The starting design was a 64-residue minibinder modelled against a PqqD family protein from Tistrella, with one strand laid along the edge of the target's sheet.

Starting design: RHERFTSPPRVLELDLEDEDGNTYEATVEVGPGGIFVDIPDLSPDQIETALDLMRQIKAILRAQ

Target: MPITPETTVTRNDDLMIAEIDGEVVLMHVDKGNYYGLDQIGSDIWERMAGPVSVADLHAALVADYEGDAEEIRADLMELLERMAEHDLVRVAA

Predicted structure:
Amino acid sequence: MPITPETTVTRNDDLMIAEIDGEVVLMHVDKGNYYGLDQIGSDIWERMAGPVSVADLHAALVADYEGDAEEIRADLMELLERMAEHDLVRVAA
Amino acid sequence: RHERFTSPPRVLELDLEDEDGNTYEATVEVGPGGIFVDIPDLSPDQIETALDLMRQIKAILRAQ
Repeated sequence: MPITPETTVTRNDDLMIAEIDGEVVLMHVDKGNYYGLDQIGSDIWERMAGPVSVADLHAALVADYEGDAEEIRADLMELLERMAEHDLVRVAA
Repeated sequence: RHERFTSPPRVLELDLEDEDGNTYEATVEVGPGGIFVDIPDLSPDQIETALDLMRQIKAILRAQ
């Protein structure tokens, strides 16, 4: 399912979650795949504790971080697409 | 307080060792918000080893 600004994102509940130096690590226990979030990625993960739209995530990041809004959108989209590809999040229209 | 959001992407191939001297090949993709790591030779039940290797990878990337 393609991710758009209207897409709602939620965490996959079946992951093992750990932390290294205050940063989130996500693991599929059945695979050799690991995702280590940095400070910003960990903040985004926390904002997905409940269902949230891509548009709302983007607006919140633009308000809270320095950077060009379009670059933030592109990077957020890349992050979320990688997360969905690796079954870290679920997506719904 | 506002931090910069963007970072350049890159892909690394790393040879890592656990504390017992076992070696692992890892493919690391660096992107916005964090890293994605594939370690195909690591067994699913080796959680503490996985965390140790992830810690090593983060340290290597920080040194660059």

The binder's third strand paired through I35 and V37 with the backbone of target G36 and Y34. On one side, its helix covered target M16, A18, I20, V25, M27 and Y34. On the other, its N-terminal loop lay across the target's helices, and binder E29 formed a salt bridge with target R82. All structures and outcomes here come from prediction, with nothing measured.

Each variant was compared with the parent sequence, meaning the best design up to that point. The first combined H2W and G34Y, and its predicted affinity was lower. Binder H2 had rested against target D64, Y65 and E66, whereas the tryptophan reached a largely hydrophobic patch formed by I40, L61, Y65, I72 and D75. In the third strand, tyrosine replaced a glycine that made little contact and met target L79 and R82. These added contacts do not explain the decline.

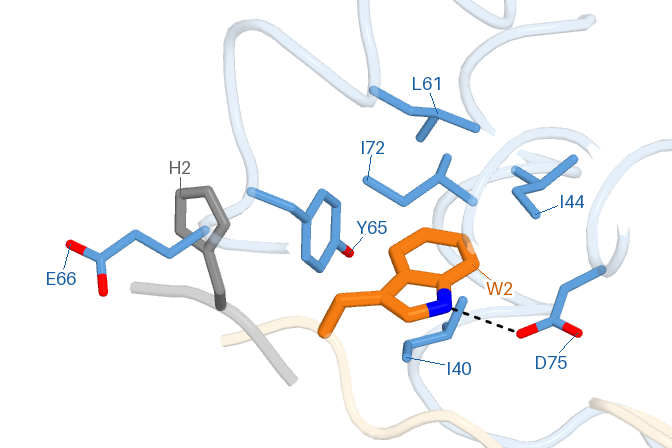
H2W near target I40, L61, Y65 and I72, with the old binder laid onto the new pose, the old side chain gray, the new one orange and target residues blue. Only one of the repeated predictions is pictured each time, with dashes for its possible hydrogen bonds; the description keeps to bonds found in a majority of the models.

E3F with G34A gave a better predicted binder and became the parent sequence. Binder E3 had leaned on target Y65; phenylalanine kept that contact and the backbone hydrogen bond to E66 while adding I40, L61, I72 and D75. Binder A34 only grazed the target. An aromatic ring plausibly suits this patch better than a carboxylate does, although neither mutation was tested alone.

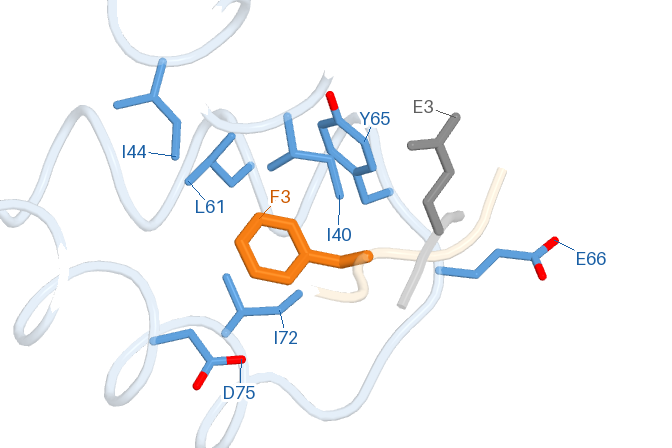
E3F among target I40, L61, Y65 and I72, with the old binder laid onto the new pose.

Predicted affinity increased with F5M, which was carried forward. In the N-terminal loop, binder F5 had touched target I40, D75 and L79, and methionine retained these while also reaching I44. A flexible, unbranched side chain may fit between the target's helices more easily than a rigid ring.

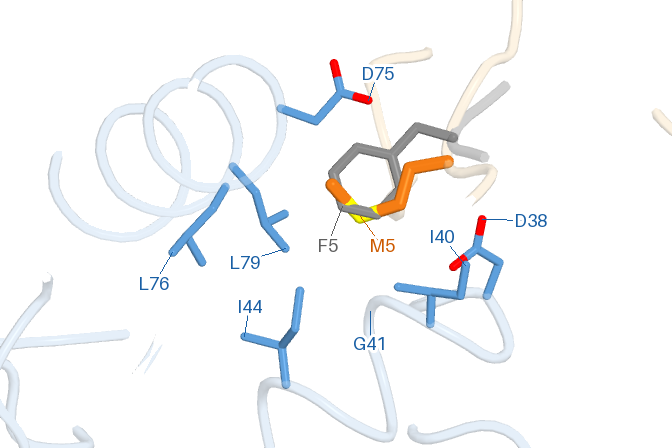
F5M beside target I40, I44, D75 and L79.

The variant carrying E29M and P32W was predicted to bind much more weakly. Methionine in the binder's second strand gave up the salt bridge to target R82 and found no lasting contact in its place. At loop position 32, tryptophan extended the proline's contact with target E78 to L79 and R82. The cost could lie in the missing charge pair, the loss of proline's restraint on the loop, or both.

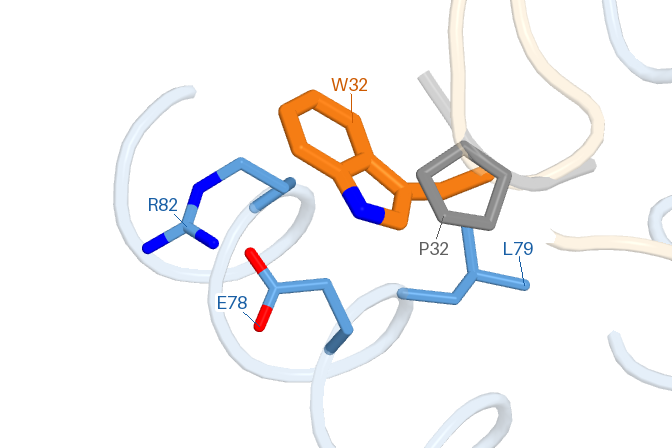
P32W with target E78, L79 and R82.

With G33N and A50S, predicted affinity decreased sharply. The asparagine kept the loop's backbone hydrogen bond to target D38 and added contacts with D38 and I40, but binder M5 lost its hold on target I40 and L79. In the helix, serine lay against target Y34 as alanine had. The asparagine may have crowded M5, and a hydroxyl may be poorly accommodated against the aromatic ring.

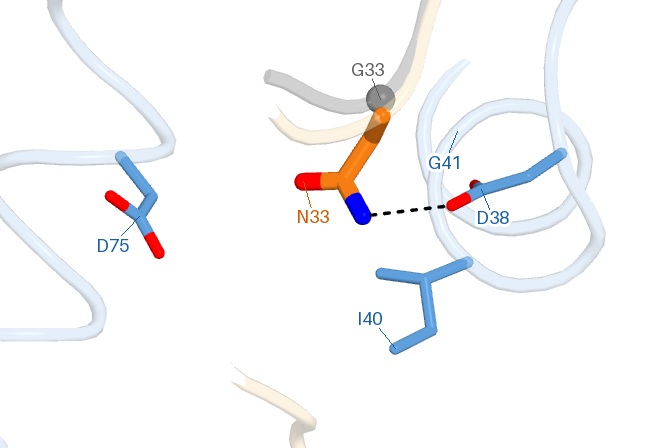
G33N near target D38, I40, G41 and D75.

E29D alone was predicted to be neutral, so the parent sequence kept its glutamate. The shorter aspartate no longer nestled against target R82 but still formed the salt bridge. This suggests that charge mattered more here than side-chain length.

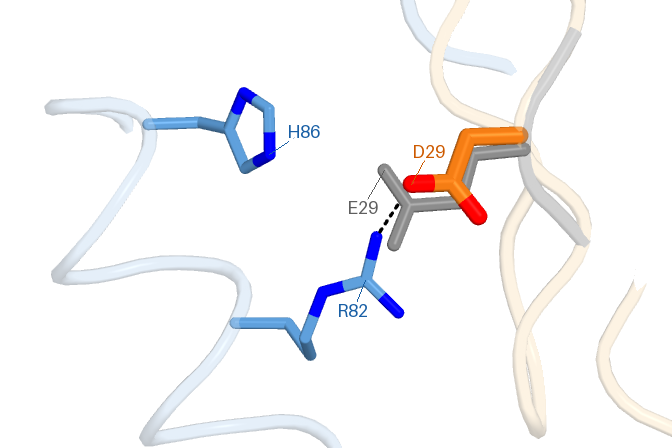
E29D alongside target R82 and H86.

Pairing F3R with V37I produced a poorer predicted binder. Arginine left the hydrophobic patch that phenylalanine had occupied, only brushing target I40, and the loop's backbone bonds to target E66 disappeared, as did the salt bridge from binder R1 to target D43. Isoleucine reproduced the valine's contacts with target Y34, so release of the N-terminal loop seems the likelier cause.

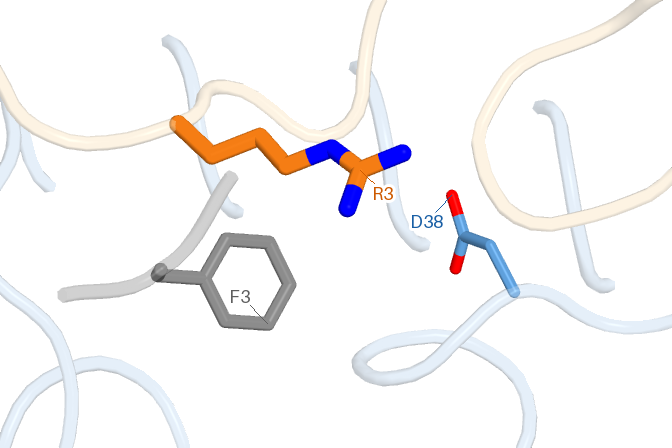
F3R and target D38, with the old binder laid onto the new pose.

F36I and I47A together were predicted to be deleterious. In the third strand, isoleucine retained the phenylalanine's contacts with target Y35 and H86 but not R82, which also lost its salt bridge to binder E29. In the helix, alanine still touched target M16 but fell short of M27. Both mutations removed nonpolar surface, and either could have contributed.

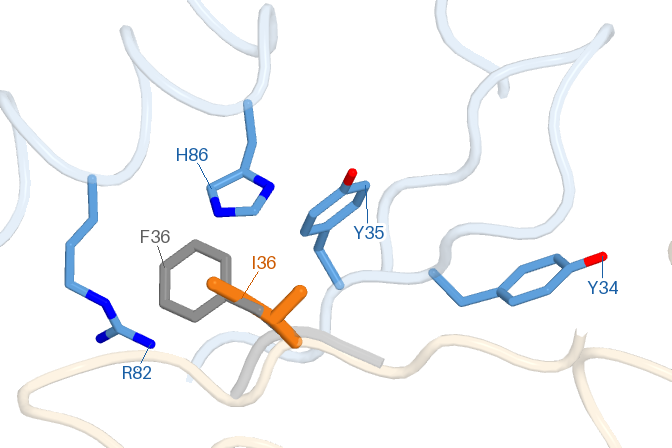
F36I among target Y34, Y35, R82 and H86.

For M5Y with E29I, predicted affinity was far lower. Tyrosine stayed with target D75, making a hydrogen bond involving the backbone, but lost the methionine's contacts with I40, I44 and L79. Isoleucine could not pair with the charge of target R82 and scarcely reached it. As with E29M, removal of the acid accompanied a large decline, though again alongside another mutation.

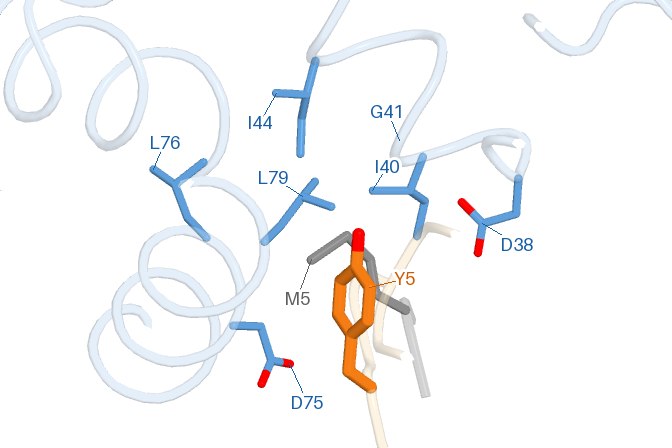
M5Y near target I40, I44, D75 and L79.

The single mutation A50Y made a much poorer predicted binder. Tyrosine still contacted target Y34, but the hydrogen bonds from binder D38 to target N33 and from binder I39 to target G32 were lost, along with the contact between binder P44 and target D30. The helix probably sits too close to the target here to admit a large ring without prying up the end of the paired strand.

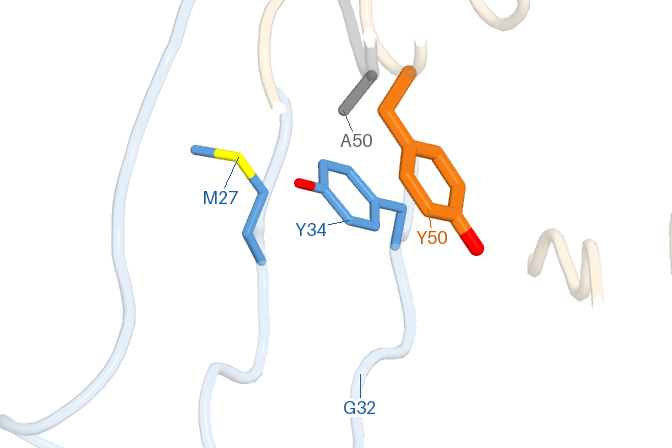
A50Y beside target M27, G32 and Y34.

When R1F was combined with I39Y, predicted affinity decreased. Phenylalanine kept the contact with target Y65 and removed a like-charge approach to R47, but sacrificed the salt bridge to D43 and a backbone bond to E66. Just beyond the third strand, binder Y39 remained against target Y34 without the isoleucine's backbone bond to G32, while binder V37 and L42 lost contact with that same target ring. Each site had therefore given up polar interactions that may help to position the chain.

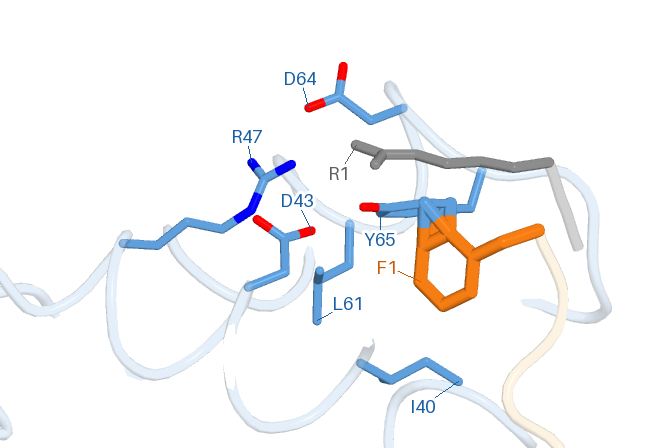
R1F with target D43, R47, D64 and Y65.

A variant with H2R and D38S was predicted to bind more tightly, and both mutations entered the parent sequence. The contacts offer no clear reason. Arginine, like histidine, only skimmed target I40, Y65 and E66, and serine lost the aspartate's hydrogen bond to target N33. Both changes made the binder's net charge more positive, which might suit this acidic target.

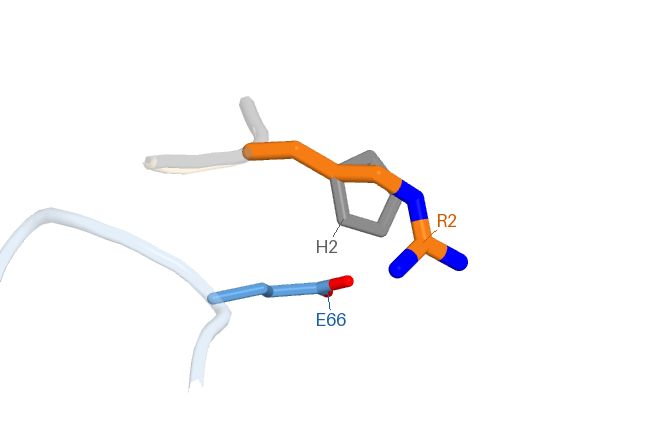
H2R next to target E66.

F36V plus M54F was predicted to be strongly deleterious. In the helix, phenylalanine added target I20 and G36 to the methionine's contacts with V25, Y34 and Y35, although binder L51 lost touch with target V25. Valine at position 36, like isoleucine earlier, failed to reach target R82, and the salt bridge from binder E29 vanished again. The recurrence suggests that the ring of binder F36 helped hold that arginine in place.

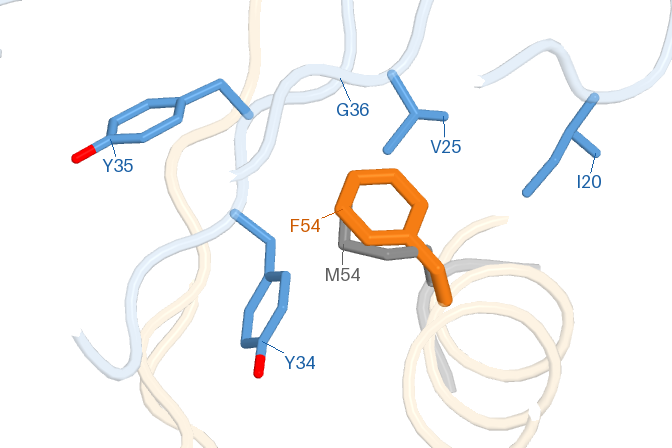
M54F among target I20, V25, Y34 and Y35.

Predicted affinity was lower for P32H with F36W. Histidine kept the proline's contact with target E78 and added a hydrogen bond to D75, while tryptophan met target Y35, R82 and H86 just as phenylalanine had. Nothing in these contacts accounts for the result.

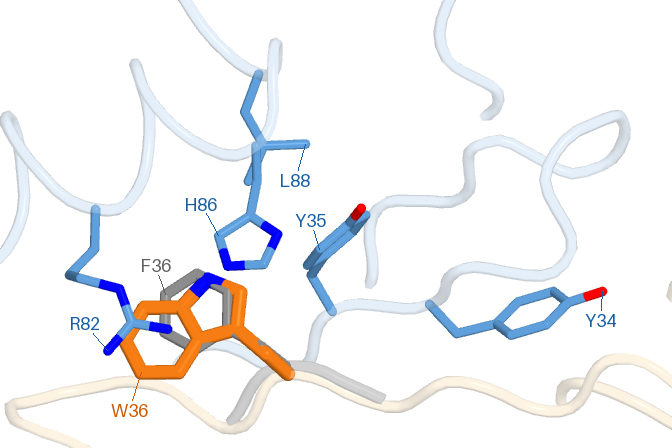
F36W near target Y35, R82, H86 and L88.

Introducing G33A and L51F led to a large decrease in predicted affinity. Alanine preserved the backbone bond to target D38 and gained a contact with L79. On the helix, phenylalanine spread beyond the leucine's footprint of target A18, V25 and M27 to include M16 and I20. The extra contacts leave the decrease unexplained, though the loop may need glycine's backbone freedom, or the ring may be too bulky beneath the helix.

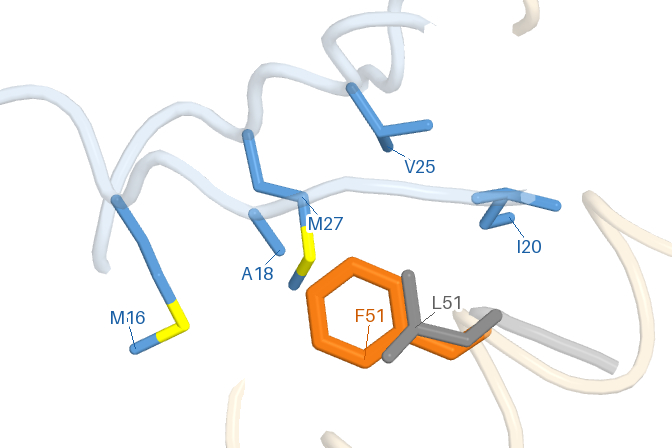
L51F with target M16, A18, I20, V25 and M27.

A34V left predicted affinity about the same and was not retained. Valine made firmer contact with target L37 and L79, which alanine had only brushed, and binder F3 gained a contact with target I44. There appeared to be room for a slightly larger side chain at this strand position, but little reward for filling it.

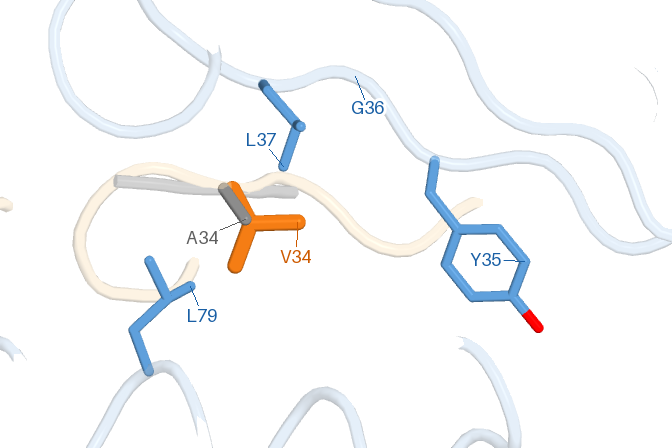
A34V beside target G36, L37 and L79.

The combination of M5V and K58S was predicted to bind more weakly. Valine touched target D75 but no longer reached I40 or L79. Serine in the helix lost both the lysine's salt bridge to target E23 and its contact with I20. Reach probably mattered at one or both sites, but their effects could not be separated.

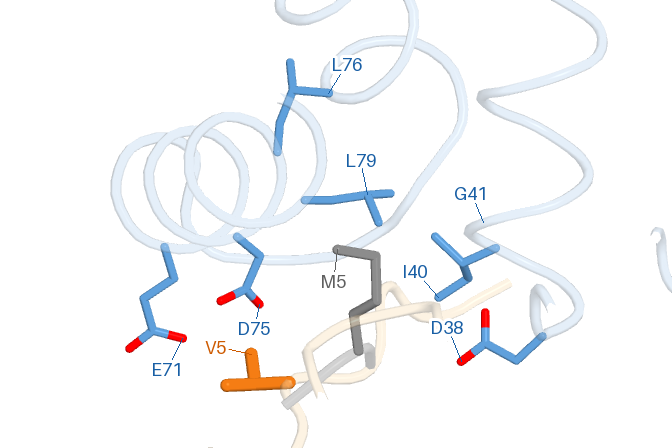
M5V near target I40, D75, L76 and L79.

M5V was also paired with F36P, and predicted affinity was far lower. This variant could not be placed reliably on the target, so its contacts are unknown. In the parent sequence, binder M5 had met target I40, D75 and L79, and binder F36 had met target Y35, R82 and H86. Proline lacks an amide hydrogen and fits poorly within a sheet, so it may have disrupted the pairing strand itself.

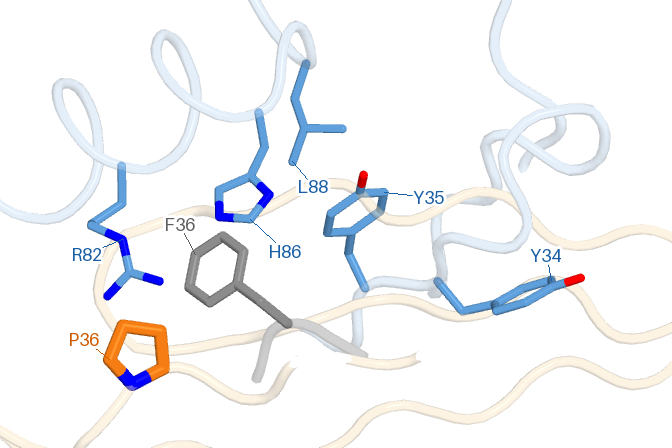
F36P with target Y35, R82 and H86, the variant laid onto the earlier design's pose.

The best design overall carried H2R, E3F, F5M, G34A and D38S. It was a far better predicted binder than the starting design, and its interface was modelled with confidence.

Final design: RRFRMTSPPRVLELDLEDEDGNTYEATVEVGPGAIFVSIPDLSPDQIETALDLMRQIKAILRAQ

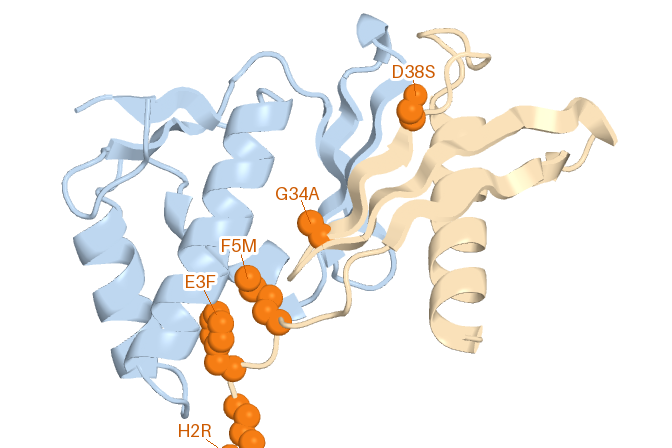
The whole final complex, with the target pale blue, the binder pale orange and side chains that differ from the start shown as orange spheres.

Taken together, the predictions favor a binder that pairs its backbone with the target's from G32 to D38, using binder positions 33, 35, 37 and 39, with hydrophobic side chains on either flank. Against the target's helices, they favor phenylalanine at binder position 3 for the patch around target I40, L61, Y65 and I72, and a long, flexible methionine at position 5. Around target R82, they favor an acid of either length at binder position 29 and phenylalanine at 36, with alanine or valine acceptable at 34. On the binder's helix, the preferred arrangement is a small alanine at 50 against target Y34, with I47, L51 and M54 covering the nonpolar face of the sheet. Binder R1 and K58 supply charge partners for target D43 and E23.

The predictions argue most directly against a bulky residue at binder position 50. Less certainly, because these mutations came in pairs, they disfavor removing the acid at 29, placing a charge at 3, shortening the side chain at 5, enlarging L51 or M54 to a ring, and replacing P32, G33 or F36. Extra contact from a larger side chain was no guarantee of higher predicted affinity, and the favored designs kept both the backbone pairing and the salt bridges intact.